Minibinder mutations against a bacterial methyltransferase

Target, a bacterial methyltransferase (possibly a single domain of it): MSKDHFSIKAKQYDDSPKRVQNVTNIANTIKHAIDFSSDMRVMDFGSGTGLLLERIAPMVKEITAIDISESMMKQLIAKQDTLACKLQTLKLDLESNDIDQKFNGIISSMTMHHIKDVAAMFIKFFALLSPRGFIAIADIDTEDGSFHDEDTGVHHHGFDRDWIMQQAEIAGFENLKIETASEMSKPQGDYSVFLLTGFRAK

Starting minibinder, 83 residues: MFSDLSPEEVVAAIRRNAPELTARVKARRRRFIASGDYGLPDLVLYARALQAILKVANGRFDPDDPDDLEQLRAFVEVADMPD

Predicted structure:
């Protein structure tokens, strides 16, 4: 029960116009930053109910959705027949588990601030990518802890942009870029979202 | 050889040469990845070596922190590898 804090929020999340606008802004920023091709296999890290991946699906061959939440994964699976690419789903915690698979790219939205060891996760991302594979990681800029109004398993109150770029650089990623992807207003404050992109050069 | 130095001496050497040592470790990592014969533990080793250089250069290295000492050991291992 406590590990699936998102069961009620999963239904509310898809219905929220502000959350849909946020993920639309993120997806558009990714589409402008990454040259997708229809033969790509992409991992969506922290896929939730699939808001990000459904917007990327038309541009790739296959998306592998990774999430720990059974309730969110159930909602994603329920819409798989509407997706414009092949969907694979893995309910697992990538911090504690490995996958024996390579991807052309990794996308992620609003997930990294739930990850305890961000540096280790970037190293895992590098290991999961084929040569010239990309990361496109969107998350919250540094904030005062008010973004989540209840305990949701948060380990970071957003990220300093120089710091998160450095974690990706240490892991081996090159051609690193970071830009504002979206801005959100909530009753408790205003927040901005960055997009970090980088590549495994060889 | 860095393995002949005390931890204090290694830290001092890094402080004097951090940009050059960073470039050396990154270049070695790139060649190692290009060889195709690596796994996740190898990537972790290089990452920890780079973390050690960064902490020392920024004045954040703590000799009483076991994680910092392990990062320093990773640096020594990588820096002493034959080319």
């Amino acid at each position: 029960m406590s590990k699936d804090h998102f069961s009620i929020k999963a239904k509310q999340y898809d219905d929220s116009p502000k959350r849909v606008q946020n993920v639309t802004n993120i997806a558009n920023t990714i589409k402008h930053a990454i040259d997708f091709s229809s033969d790509m296999r992409v991992m969506d890290f922290g896929s939730g109910t699939g808001l990000l991946l459904e917007r990327i699906a038309p541009m790739v061959k296959e998306i592998t959705a990774i999430d720990i939440s059974e309730s969110m994964m159930k909602q994603l699976i329920a819409k798989q027949d509407t997706l414009a690419c092949k969907l694979q789903t893995l309910k697992l915690d990538l911090e504690s588990n490995d996958i024996d698979q390579k991807f052309n790219g990794i996308i992620s939205s609003m997930t990294m601030h739930h990850i305890k060891d961000v540096a280790a996760m970037f190293i895992k991302f590098f290991a999961l990518l084929s040569p010239r594979g990309f990361i496109a990681i969107a998350d919250i800029d540094t904030e005062d802890g008010s973004f989540h109004d209840e305990d949701t398993g948060v380990h970071h109150h957003g990220f300093d942009r120089d710091w998160i770029m450095q974690q990706a650089e240490i892991a081996g990623f090159e051609n690193l870029k970071i830009e504002t992807a979206s801005e959100m207003s909530k009753p408790q404050g205003d927040y901005s979202v960055f997009l970090l992109t980088g590549f495994r050069a060889k | 050889m860095f393995s002949d130095l005390s931890p204090e001496e290694v830290v001092a050497a890094i402080r004097r040469n951090a940009p050059e040592l960073t470039a050396r470790v990154k270049a070695r990592r790139r060649r190692f990845i290009a060889s195709g014969d690596y796994g996740l533990p190898d990537l972790v080793l290089y990452a920890r070596a780079l973390q050690a250089i960064l902490k020392v250069a920024n004045g954040r290295f703590d000799p009483d922190d076991p994680d910092d000492l392990e990062q320093l050991r990773a640096f020594v291992e990588v820096a002493d590898m034959p080319d």

The site is mostly helical. Target Ile123, Phe126, Ala127 and Ile170 offer a nonpolar surface, accompanied by polar and charged residues such as Gln166, Glu169, Glu174 and Arg200. The binder meets it with helix 1, helix 2 and the loop between them. All structures and outcomes here are computational predictions, not measurements. Each trial mutates the best design so far, called the reference, and is compared with it.

1. With p.Gln51Tyr in binder helix 2, predicted affinity rises. The glutamine rests against target Ile170 alone, while the tyrosine keeps that contact, reaches target Ala119 and Gln167, and forms a hydrogen bond to Gln167. The gain plausibly comes from pairing a broad ring, which covers more surface, with a hydroxyl suited to a polar neighbor. This variant becomes the reference.

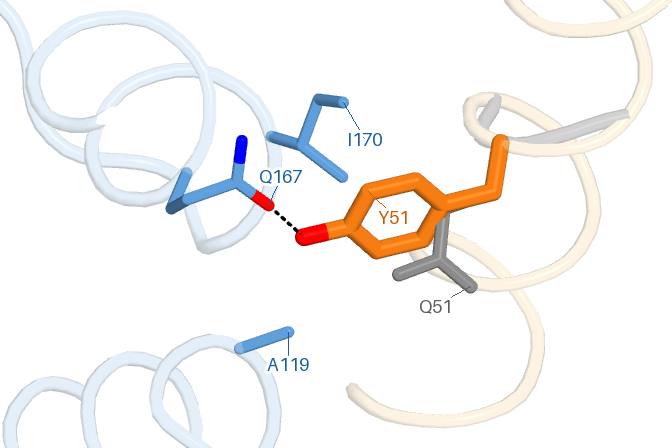
Binder p.Gln51Tyr, with the old side chain in gray, the new one in orange, and target Ala119, Gln167 and Ile170 in blue. Dashes in these pictures mark polar contacts in a single prediction; a bond that most other predictions lack is treated as absent in the text.

2. The helix 1 mutation p.Ala27Arg leaves predicted affinity about the same. Neither alanine nor arginine makes a lasting contact with the target, so the added length and positive charge appear to find no partner. The reference keeps Ala27.

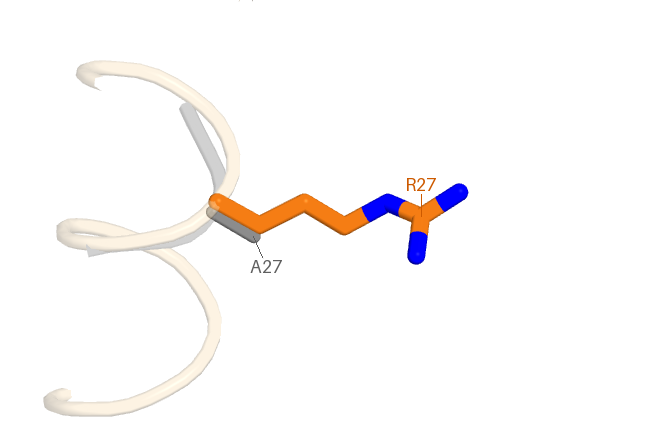
Binder p.Ala27Arg, with no target residue near enough to be drawn.

3. Also in helix 1, p.Arg29Lys is strongly disfavored by the calculation. Binder Arg29 donates a hydrogen bond to the backbone of target Ile170. The lysine variant cannot be placed reliably on the target, so its contacts are unknown. Lysine preserves the positive charge, which suggests that the reach or hydrogen-bonding geometry of arginine's guanidinium group is what matters. Arg29 stays.

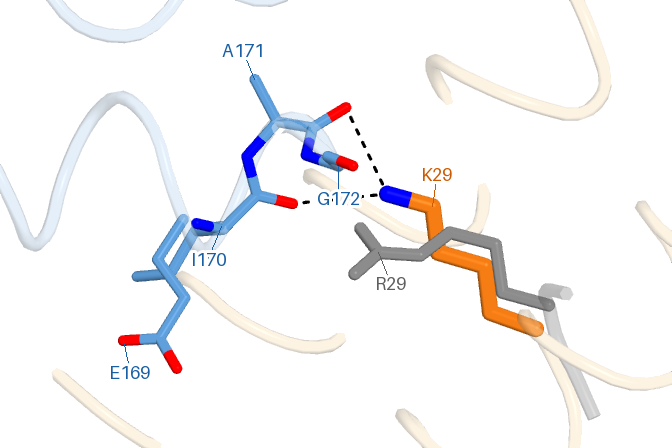
Binder p.Arg29Lys beside target Glu169, Ile170, Ala171 and Gly172.

4. When p.Leu43Trp and p.Tyr51Gly are made together in helix 2, the modelled interface deteriorates severely. In the reference, Leu43 lies against target Phe126 and Ala127, and Tyr51 against target Ala119, Gln167 and Ile170. The double mutant yields no dependable binding arrangement. Tryptophan may be too bulky for its place, while glycine removes the tyrosine side chain and can destabilize a helix, but the trial cannot apportion the damage. Both mutations are dropped.

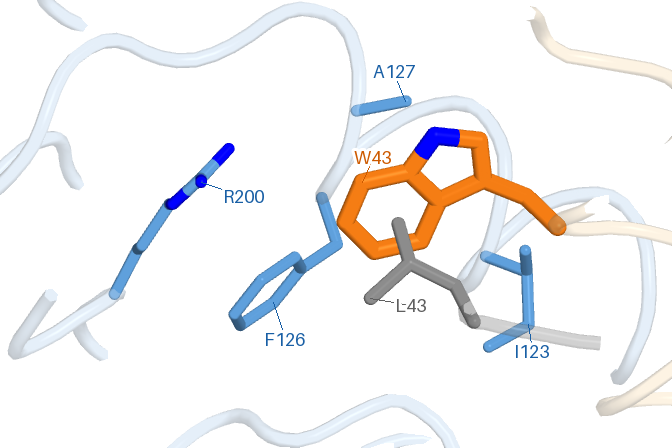
Binder p.Leu43Trp with target Ile123, Phe126, Ala127 and Arg200.

5. Predicted affinity falls with p.Ile33Tyr in helix 1. Tyrosine touches target Phe126 just as isoleucine does, but elsewhere binder Leu40 loses its contact with target Ile123. The larger ring gains no new partner and may shift the way the neighboring helix sits. The reference retains Ile33.

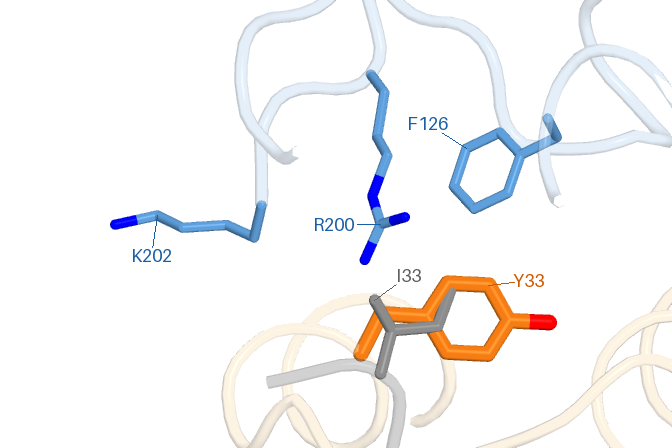
Binder p.Ile33Tyr near target Phe126, Arg200 and Lys202.

6. The calculation strongly disfavors p.Tyr51Leu. Leucine still meets target Ile170 but gives up Ala119 and Gln167, including the hydrogen bond, and binder Leu50 also comes away from target Ile170. Hydrophobic character alone seems insufficient here, probably because leucine has neither the span of the ring nor its polar tip. Tyr51 is kept.

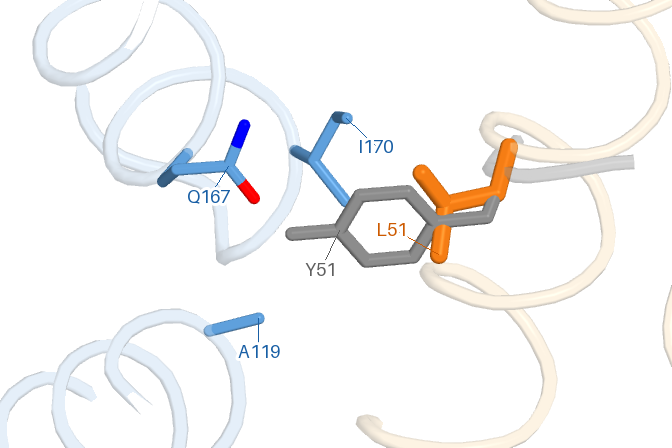
Binder p.Tyr51Leu with target Ala119, Gln167 and Ile170.

7. With p.Ile33Glu, predicted affinity falls steeply. The nonpolar contact with target Phe126 disappears, and the new carboxylate lies close to target Glu174, where like charges would repel. Binder Arg30 loses its salt bridge to that same glutamate. Helix 2 also rearranges its contacts: Leu40 trades target Ile123 for Ala127, Leu43 leaves target Ala127, and Tyr51 picks up target Ile123 and a hydrogen bond to the backbone of target Gln167. These gains apparently cannot offset the repulsion and lost packing, and the reference is unchanged.

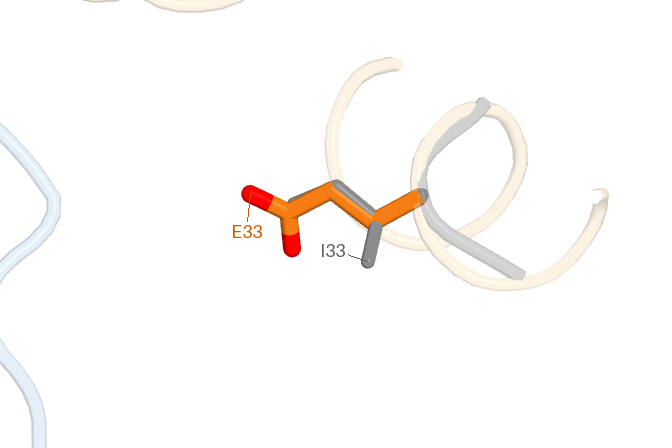
Binder p.Ile33Glu, with the old binder superposed on the new pose and no target residue close enough to be drawn.

8. In the loop between helices 1 and 2, p.Tyr38Asp is favored by the calculation. Tyrosine offers a hydrogen bond to target Arg200, whereas aspartate sits against Arg200 and forms salt bridges with both it and target Lys102. A negative charge beside these basic side chains is the likely source of the gain. Elsewhere, binder Ile33 gains contact with target Lys202, and the design comes out ahead despite losing the salt bridge from binder Arg30 to target Glu174. The new reference carries Asp38 and Tyr51.

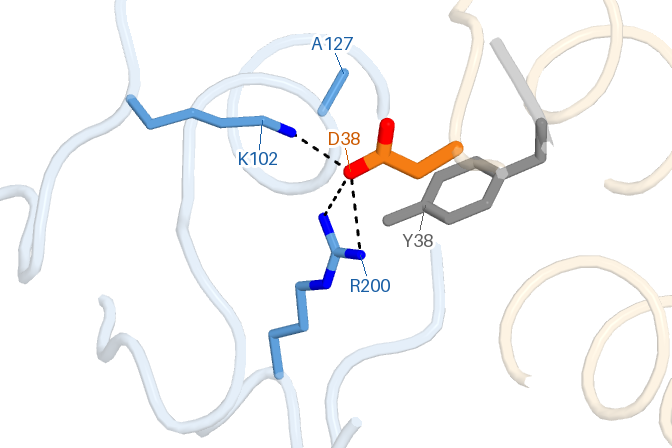
Binder p.Tyr38Asp alongside target Lys102, Ala127 and Arg200.

9. The modelled interface deteriorates with p.Tyr51Glu. Glutamate retains only the contact with target Ile170, and binder Leu50 loses its own contact with that residue. Although a carboxylate can accept hydrogen bonds, this one does not reproduce the bond to target Gln167, and its charge is probably a poor match for a partly nonpolar surface. The mutation is not carried forward.

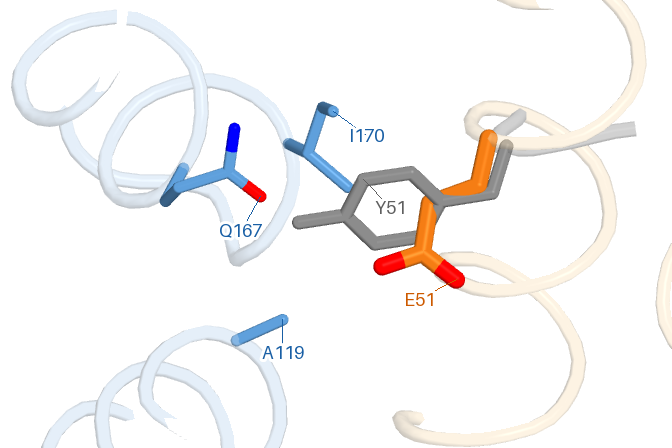
Binder p.Tyr51Glu and target Ala119, Gln167 and Ile170.

10. Combining p.Val44Thr in helix 2 with p.Asp67Glu in helix 3 makes predicted affinity rise. Threonine only grazes target Ile123, as the similarly sized valine does, and binder position 67 has no consistent contact with the target in either form. The contacts do not explain the gain, and neither mutation can be credited alone. Both join the reference.

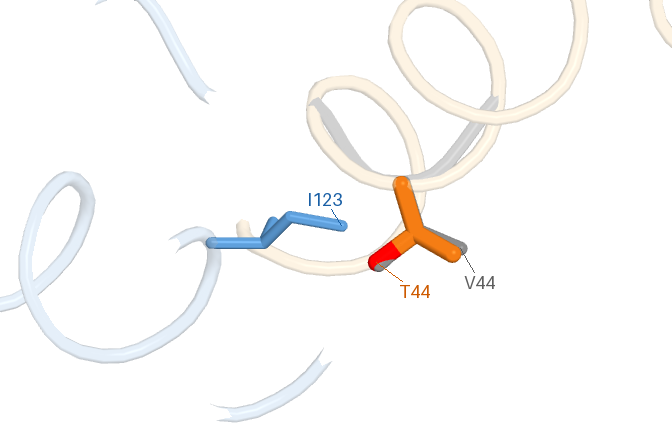
Binder p.Val44Thr next to target Ile123.

11. For p.Arg29Ile, predicted affinity falls sharply. The variant has no trustworthy placement on the target from which to read contacts. Isoleucine's short, nonpolar side chain cannot supply the hydrogen bond that arginine makes to the backbone of target Ile170, consistent with that bond helping to position helix 1. The reference stands.

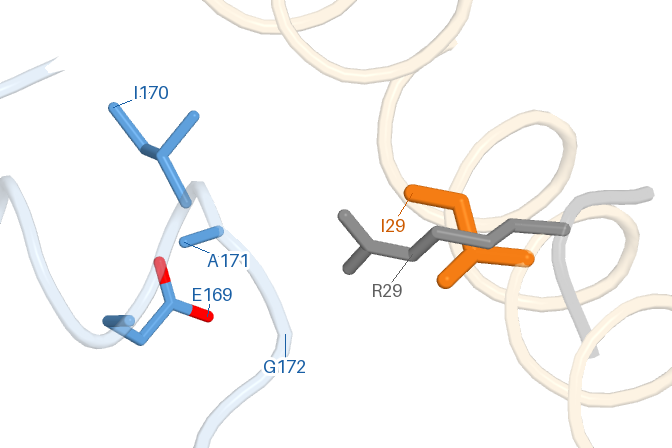
The binder p.Arg29Ile variant laid onto the earlier design's pose, with target Glu169, Ile170, Ala171 and Gly172.

12. At the same position, p.Arg29Ser is heavily disfavored by the calculation. Again no reliable complex emerges. Serine can donate a hydrogen bond, but it is probably too short to reach the backbone of target Ile170. Taken with lysine and isoleucine, it suggests that charge, bulk or polarity alone cannot stand in for arginine, which remains in place.

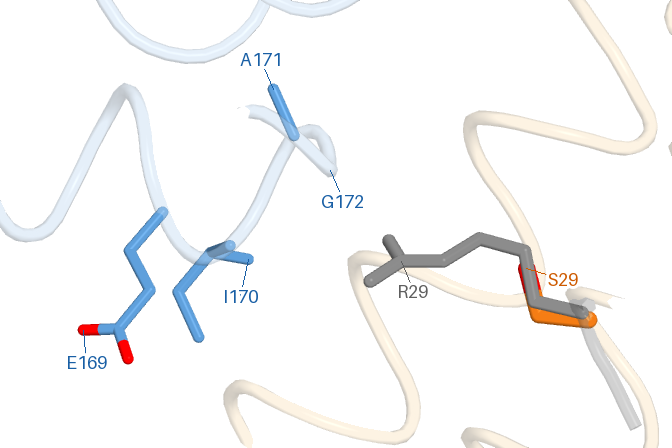
Binder p.Arg29Ser near target Glu169, Ile170, Ala171 and Gly172.

13. With p.Tyr51Gln, which restores the starting residue, the modelled interface deteriorates. Glutamine touches target Ile170 but lacks the contacts with Ala119 and Gln167 and the hydrogen bond to the latter. This mirrors trial 1 and indicates that tyrosine's advantage persists alongside the mutations adopted since. The reference keeps Tyr51.

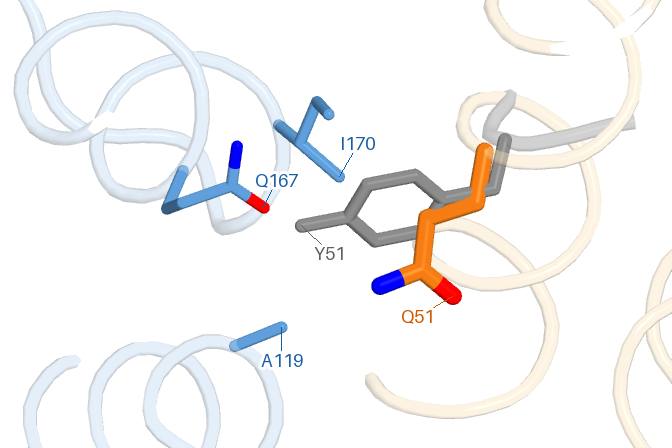
Binder p.Tyr51Gln beside target Ala119, Gln167 and Ile170.

14. The calculation is roughly indifferent to p.Leu54Thr in helix 2. Leucine leans on target Gln166, while the smaller threonine just brushes Gln166 and Ile170. Loosening this contact has little effect, so it probably contributes little to the interface. Leu54 is retained.

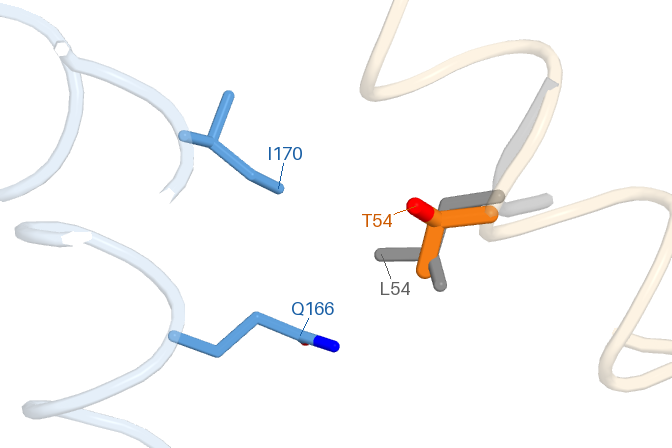
Binder p.Leu54Thr with target Gln166 and Ile170.

15. Predicted affinity falls when helix 1 carries p.Lys26Phe. Lysine forms a salt bridge with target Glu169, whereas phenylalanine finds no stable contact on the target. The likely cost is the loss of a charge pair with no packing to replace it. Lys26 stays.

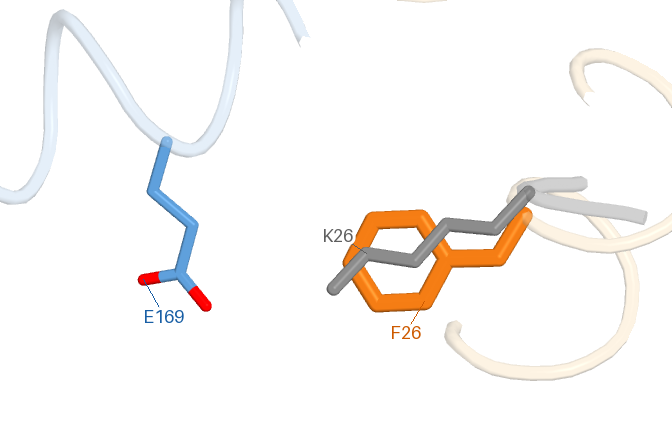
Binder p.Lys26Phe and target Glu169.

The best design overall is the reference from trial 10, carrying p.Tyr38Asp, p.Val44Thr, p.Gln51Tyr and p.Asp67Glu. The calculation favors it by a wide margin over the starting design, and its interface is predicted with confidence.

Final sequence: MFSDLSPEEVVAAIRRNAPELTARVKARRRRFIASGDDGLPDLTLYARALYAILKVANGRFDPDDPEDLEQLRAFVEVADMPD

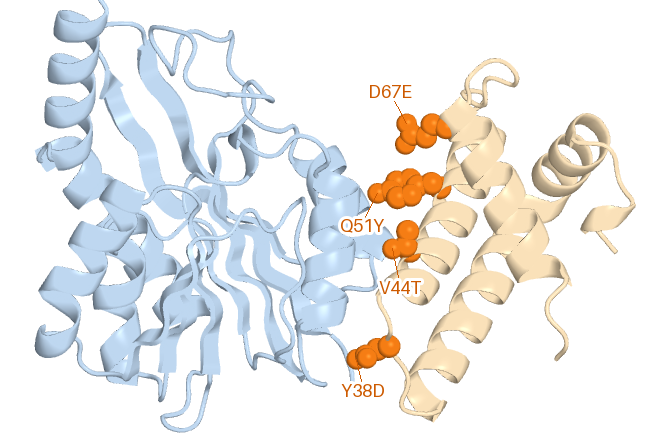
The whole final complex, with the target in pale blue, the binder in pale orange, and side chains that differ from the start as orange spheres.

The predictions favor a binder that combines nonpolar packing with well-placed polar groups. At binder position 29 they favor arginine, bonded to the backbone of target Ile170. At position 51 they favor tyrosine, which spans target Ala119, Gln167 and Ile170 and hydrogen-bonds to Gln167. Complementary charges are preferred at position 38, where aspartate faces target Lys102 and Arg200, and at position 26, where lysine faces target Glu169.

The rest of the modelled packing comes mainly from aliphatic side chains: binder Ile33 on target Phe126, binder Leu40, Leu43 and Ala47 along the target helix bearing Ile123 and Ala127, and binder Leu50 on target Ile170. Of these, only Ile33 is tested on its own. Binder position 27 tolerates arginine and position 54 tolerates threonine, while Thr44 and Glu67 are supported only as a pair.

The predictions argue against replacing binder Arg29, even with lysine, and against exchanging Tyr51 for leucine, glutamate or glutamine. They also disfavor phenylalanine at position 26, the combination of Trp43 and Gly51, and tyrosine or especially glutamate at position 33, where a negative charge approaches target Glu174.